# Nanobody variants against bovine retinol-binding protein 5

The target was retinol-binding protein 5 from Bos taurus.

Target sequence: PPNLTGYYRFVSQKNLEDYLQALNVNMALRKIALLLKPDKEIDQRGNHMTVKTLSTFRNYVLEFEVGVEFEEDLRTVDGRKCQTIVTWEEEQLVCVQKGEVPNRGWRLWLEEEMLYQEVTARDAVCQCVFRKVK

Starting nanobody, numbered sequentially rather than by an antibody scheme: QVQLVESGGGLVQAGGSLRLSCAASGFISSIVAMNWFRRAPGKEREFVAAILVSDGSTFYTDSVQGRFTISRDHAKNTVSLQMNSLRPEDTAVYYCAALAQEGSRHAFYWGQGTRVTVSA

Structure prediction before any mutation:
């Protein structure tokens, strides 16, 4: 599988507000989220991975073993918990977040120096781009 | 950098009123929004109210709508939260927060908090 280890700075997002609305996130929090432009930090050691989403508002840290289902605590995102599994599909790291919200998940992949993330919930699809800086 | 200091917390009976104040200092020209959040015992910090610097628009979480009023004094760079018809579930540490534009990014600054206790 590809090695995603690195520190990535925010470049752009498309449809983030739609994604947050699909999760029923409060309007004030949606406005904050649209302005924060968080960074990503990924540490990949074999099948053990840590994916951090970092901002001055708050940090979200996800630690998991690829292929092993776990309970994900999303209280700081939308007040929910999910049964989550992350797997490789070719060159993409693919996450399925099973719970109350249908079609919830994300994909991460690296092309040259750019990290792409597609996040989904219900009918919403948000695309984020980050640039590797170290 | 922005520094925030809250004041006005205390003990109040249900149905009563309390006014919180927050003074901002430092690089205050960069502030684009001022906010109040609260943390009840054993819970995560939650949004209470916000006011935008650009047009004075205000936003509130549903549970405080109609009871709390956020206001800002532009000259003093202070924000206040008038809390009326207080309920025991409003008991929390209240934090002032500022969203500041720093170049192409935004930074979020937090105060130390002021405790509000609402007795039955």
């Amino acid at each position: 599988p590809p090695n995603l280890t690195g520190y990535y700075r925010f470049v752009s997002q498309k449809n983030l507000e739609d994604y947050l609305q699909a999760l029923n996130v409060n309007m004030a929090l949606r406005k904050i989220a649209l302005l924060l432009k968080p960074d990503k930090e990924i540490d990949q050691r074999g099948n053990h991975m840590t994916v951090k989403t970092l901002s001055t508002f708050r940090n979200y840290v996800l630690e998991f073993e690829v292929g092993v289902e776990f309970e994900e605590d999303l209280r700081t995102v939308d007040g929910r918990k999910c049964q989550t599994i992350v797997t490789w599909e070719e060159e993409q790291l693919v996450c399925v977040q099973k719970g109350e919200v249908p079609n919830r998940g994300w994909r991460l992949w690296l092309e040259e120096e750019m990290l792409y993330q597609e996040v989904t919930a219900r009918d919403a699809v948000c695309q984020c781009v980050f640039r590797k800086v170290k | 950098q922005v520094q925030l200091v809250e004041s006005g917390g205390g003990l109040v009976q249900a149905g009563g009123s309390l006014r919180l104040s927050c003074a901002a200092s430092g690089f205050i020209s960069s502030i684009v929004a001022m906010n109040w959040f609260r943390r009840a015992p054993g819970k995560e910090r939650e949004f209470v109210a916000a006011i935008l610097v650009s047009d004075g628009s205000t936003f509130y979480t549903d549970s405080v709508q109609g009871r709390f009023t956020i206001s800002r004094d532009h000259a003093k760079n202070t924000v206040s939260l008038q809390m009326n018809s207080l309920r025991p579930e409003d008991t929390a540490v209240y934090y002032c927060a500022a969203l500041a534009q720093e170049g192409s990014r935004h930074a979020f600054y937090w105060g130390q908090g002021t405790r509000v206790t609402v007795s039955a």

All structures and outcomes here reflect a computer model's view of the interface, and none was measured in a laboratory.

## 1. F59I, S104W and R105K

The variant combining F59I in CDR2 with S104W and R105K in CDR3 was predicted to lose affinity relative to the starting design, the initial baseline. In that design, binder Phe59 lay against target Met27 and Ala28, and the backbone of Ser104 hydrogen-bonded to target Lys37. Binder Arg105 bonded to the backbone of the same lysine and formed a salt bridge with target Asp39, although it also approached the positive charge of target Arg9. The mutant could not be placed reliably, and no single mutation could be blamed.

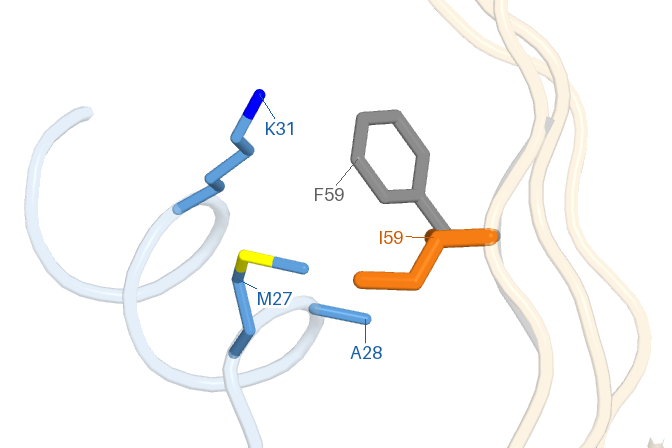
F59I beside target Met27, Ala28 and Lys31, with the mutant overlaid on the baseline pose and the old side chain gray, the new one orange and target residues blue. The close-ups each come from a single predicted structure, whose polar contacts are dashed; the text goes by what most predictions agree on, which may be fewer bonds.

## 2. R105M

The model suggested that R105M greatly hindered recognition of the target. Methionine is long and flexible like arginine, but its side chain can neither donate a hydrogen bond to the target's Lys37 backbone nor pair with its Asp39. No dependable binding geometry emerged, so the loss of polar contact was only a plausible cause.

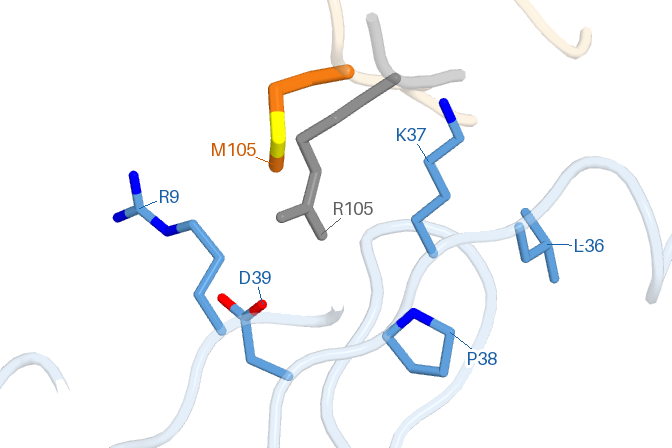
R105M with target Arg9, Leu36, Lys37, Pro38 and Asp39.

## 3. R105P, H106Y and A107N

Together, R105P, H106Y and A107N produced looser predicted binding than the baseline. Besides Arg105, this CDR3 stretch had supplied His106, which rested on target Leu35 and hydrogen-bonded to its backbone, and Ala107, which grazed target Thr56. Proline removes arginine's polar groups and restricts the backbone, while tyrosine needs more room than histidine. Either might have disturbed the loop, but the mutant's position was uncertain and the effects could not be separated.

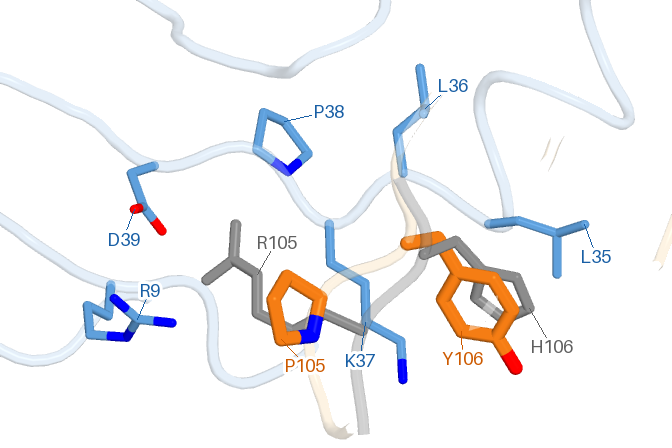
H106Y and R105P overlaid on the baseline pose, with target Arg9, Leu35, Leu36, Lys37, Pro38 and Asp39.

## 4. F59V

Carrying F59V, the nanobody was expected to be a weaker binder than the baseline. The CDR2 phenyl ring had covered Met27 and Ala28 on a target helix. Valine, short and branched near the backbone, probably covered less of this surface and offered no polar interaction in exchange. The prediction gave no trustworthy pose against which to check this.

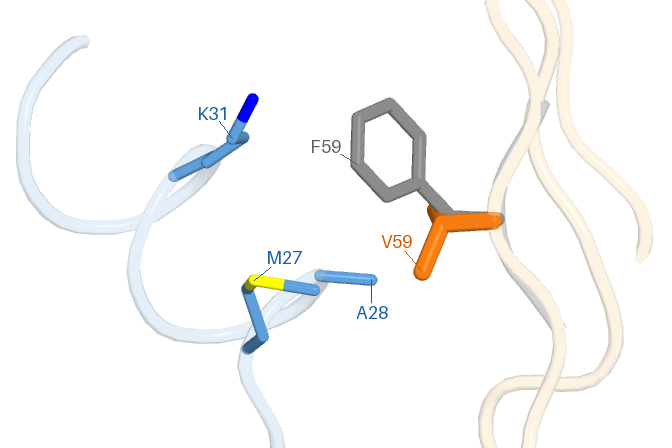
F59V overlaid on the baseline pose, with target Met27, Ala28 and Lys31.

## 5. R105F

The R105F mutant was predicted to bind less avidly than the baseline. An aromatic ring replaced the CDR3 side chain that had reached target Lys37 and Asp39, and the complex had no well-defined arrangement. Taken with the methionine result, this suggested that hydrophobic bulk was a poor substitute for hydrogen bonding at this polar patch.

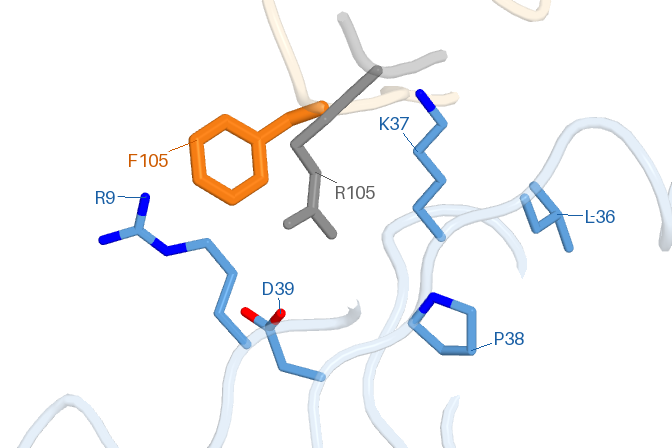
R105F with target Arg9, Leu36, Lys37, Pro38 and Asp39.

## 6. I28T

Within the binder's CDR1, the I28T change increased computed affinity for the target. Neither isoleucine nor the smaller, more polar threonine made persistent contact with the target, so the contacts did not explain the gain. An indirect effect on loop conformation was possible. I28T was carried forward into the new baseline.

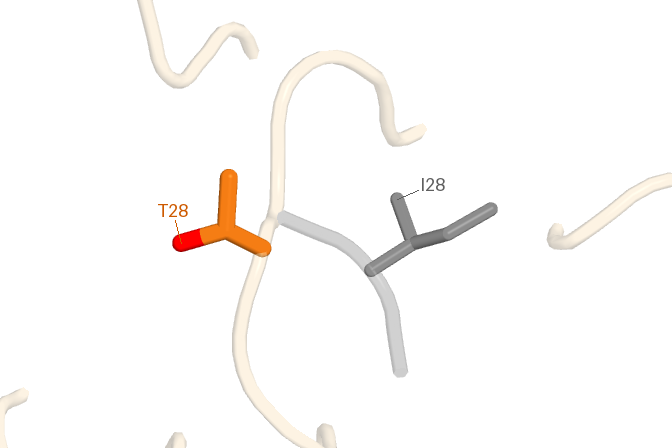
I28T, with the previous binder overlaid on the new pose and no target residue near enough to draw.

## 7. H106L

Compared with the I28T baseline, H106L gave looser modelled binding. Binder His106 had leaned on target Leu35, whereas Leu106 met target Met27 and Lys31, with the nanobody docked differently. The flat, polar imidazole may have helped to seat CDR3 in a way that leucine's new contacts could not match. Histidine was retained.

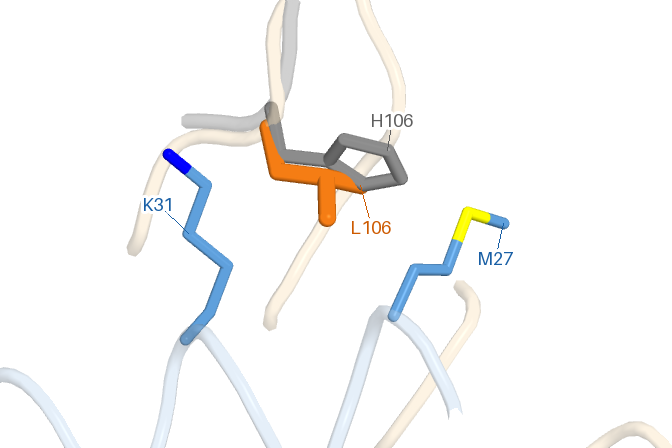
H106L with target Met27 and Lys31, the previous binder overlaid on the new pose.

## 8. F59D

With F59D, the nanobody was predicted to bind about as well as the baseline. Binder Phe59 had by now been touching target Met27, Ala28 and Lys31. Asp59 instead sat against target Asn26, Met27 and Ala28 and hydrogen-bonded to the backbone of Met27 and Ala28. Elsewhere, binder Leu52 gained contact with target Lys31 and binder Leu99 with target Ile32, while the Ser104 backbone lost its bond to target Lys37.

A carboxylate suits the exposed backbone amides at the start of a helix. Such bonds may have compensated for the missing ring, as valine could not. The baseline kept Phe59.

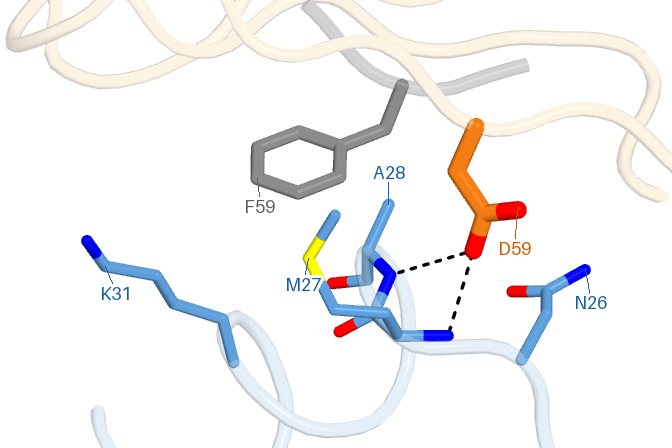
F59D with target Asn26, Met27, Ala28 and Lys31.

## 9. F108I

The F108I variant lost affinity in the prediction. In CDR3, Phe108 had spanned the target's helical Ile32 and its loop residues Thr56 and Phe57, while its backbone hydrogen-bonded to Thr56. Isoleucine preserved hydrophobicity but probably lacked the breadth to bridge helix and loop. The mutant could not be positioned with any certainty and was set aside.

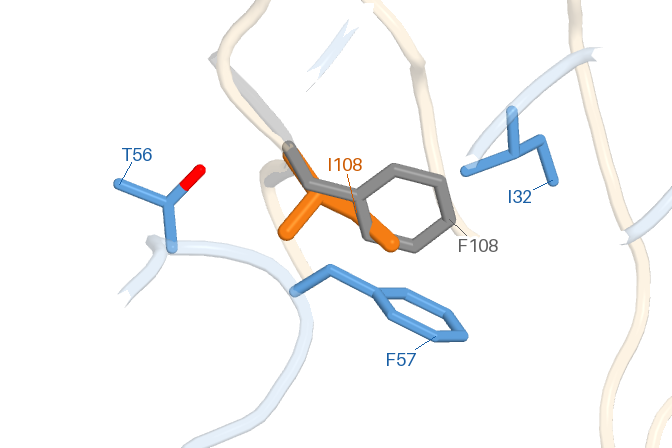
F108I overlaid on the baseline pose, with target Ile32, Thr56 and Phe57.

## 10. A107T

The model indicated that A107T had little effect on recognition of the target. Alanine at this CDR3 position had only brushed target Thr56, and the larger threonine settled against it more fully. The added contact brought no evident advantage, and the mutation was not kept.

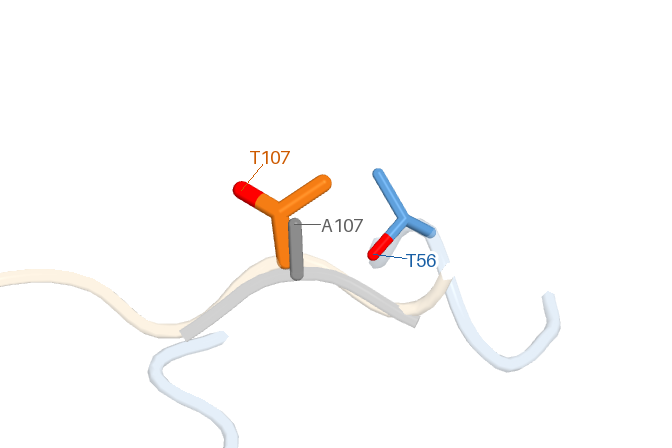
A107T with target Thr56.

## 11. N35R

N35R in the binder produced far looser predicted binding than the baseline. Asn35 of CDR1 had made only glancing contact with target Ile32, but light contact need not mean spare room. A long, charged arginine may have crowded the hydrophobic target surface there, although no reliable pose was available to confirm it.

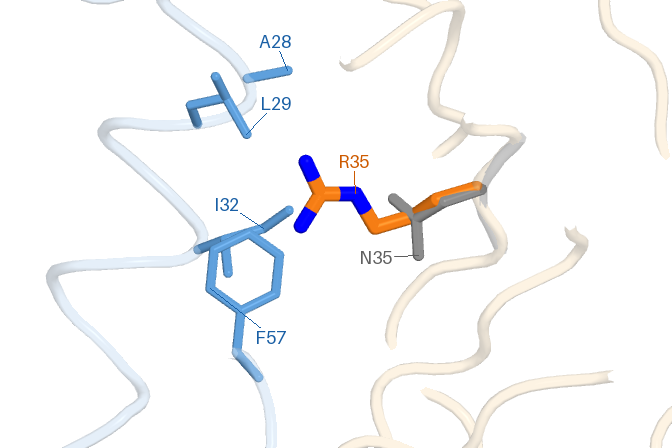
N35R overlaid on the baseline pose, with target Ala28, Leu29, Ile32 and Phe57.

## 12. A33M, Q101R and A107N

Carrying A33M, Q101R and A107N, the nanobody was expected to be a far stronger binder than the baseline. In CDR1, Ala33 had made no lasting contact, whereas Met33 reached target Lys31 and Ile32. In CDR3, neither Gln101 nor Arg101 engaged the target consistently, and Asn107 skimmed target Leu36 as well as Thr56.

Binder Leu52 and Leu99 gained contact with target Lys31 and Ile32 respectively, and framework Trp110 acquired a hydrogen bond to the backbone of target Phe57. Binder Phe59 no longer touched target Lys31. Methionine filling space beside the helix was a reasonable explanation, but no mutant isolated it. All three mutations entered the baseline.

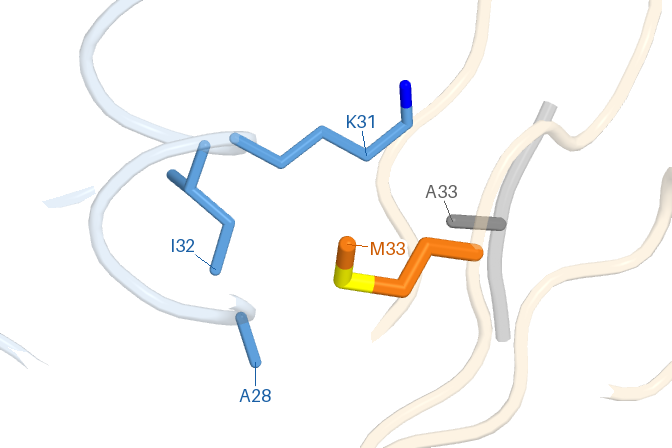
A33M with target Ala28, Lys31 and Ile32.

## 13. R105N

The R105N mutant was predicted to bind more avidly than this new baseline. Binder Arg105 had lain against target Lys37 and bonded to its backbone, still close to target Arg9 but now without the salt bridge to target Asp39. Asn105 hydrogen-bonded to Lys37 and removed the encounter between like charges. Binder Leu99 lost contact with target Leu35, and the Ser104 backbone lost its bond to target Lys37.

Methionine and phenylalanine had also removed the charge, so neutrality alone seemed insufficient. Asparagine may have relieved repulsion while preserving polar contact, although it was tested in a different background. R105N was carried forward.

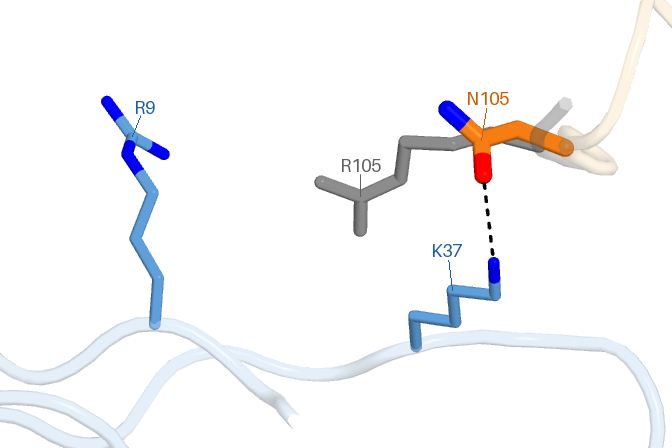
R105N with target Arg9 and Lys37.

## 14. S104Q

Within CDR3, the S104Q change left computed affinity essentially unaltered. Serine and glutamine alike made only marginal contact with target Lys37, so the longer polar side chain apparently found no new partner. Ser104 remained in the baseline.

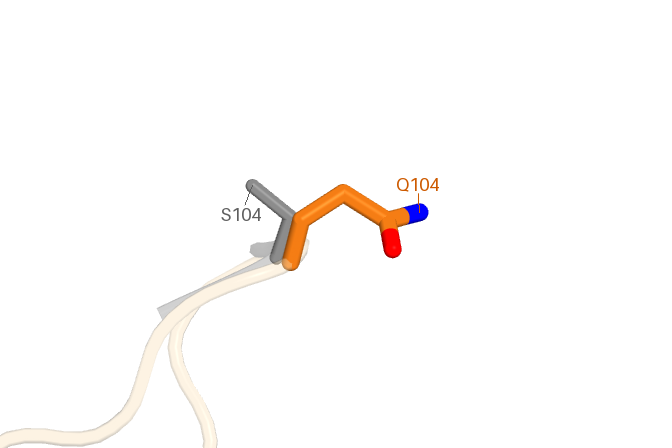
S104Q, with no target residue near enough to draw.

## 15. F108L

The F108L variant was predicted to lose affinity relative to the baseline. Binder Leu108 kept the backbone hydrogen bond to target Thr56 and still lay against Thr56 and Phe57, but it lost phenylalanine's contact with target Ile32. The bond from binder Trp110 to the target's Phe57 backbone also disappeared. As with isoleucine, an aliphatic side chain seemed unable to span both helix and loop, and Phe108 was retained.

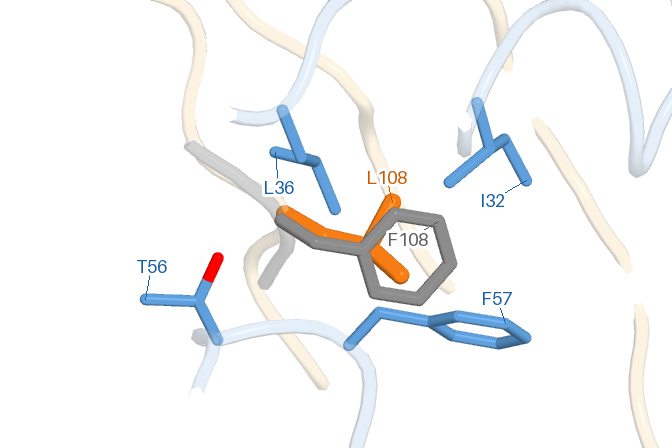
F108L with target Ile32, Leu36, Thr56 and Phe57.

## The final design and the target's preferences

The best design was mutant 13, which carried I28T, A33M, Q101R, R105N and A107N. Its predicted binding was far better than that of the starting nanobody, and its interface was modelled with confidence.

Final sequence: QVQLVESGGGLVQAGGSLRLSCAASGFTSSIVMMNWFRRAPGKEREFVAAILVSDGSTFYTDSVQGRFTISRDHAKNTVSLQMNSLRPEDTAVYYCAALAREGSNHNFYWGQGTRVTVSA

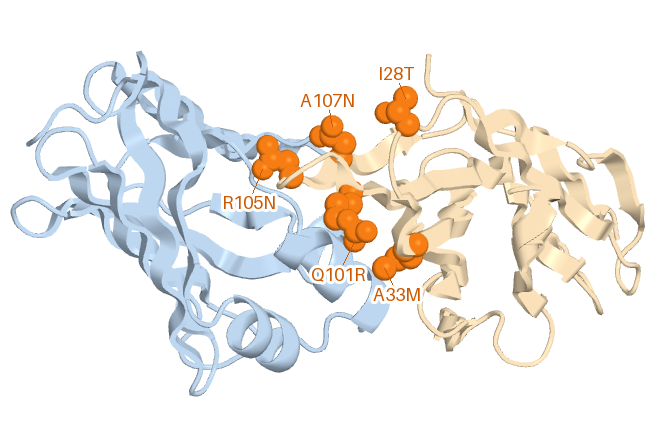
The final complex, with the target pale blue, the binder pale orange and side chains that differ from the start shown as orange spheres.

The predictions favored a broad hydrophobic surface against the target's helical residues from Met27 to Leu35. Binder Met33, Leu52, Phe59 and Leu99 contributed to it, together with framework Phe37 and Phe47, both of which met target Leu29. Met33 was supported only as part of a set with Arg101 and Asn107. Position 59 accepted either an aromatic ring or an aspartate bonded to the target backbone. At the target's Thr56 and Phe57, the favored arrangement used binder Phe108, which also reached target Ile32, with Trp110 alongside.

Near target Lys37 and Arg9, the predictions preferred a neutral, hydrogen-bonding asparagine at binder position 105, at least once the salt bridge was absent. They also preferred His106 against target Leu35 and, away from the interface, Thr28. They disfavored hydrophobic replacements at binder position 105, leucine at 106, valine at 59, aliphatic substitutes for Phe108, and arginine at 35.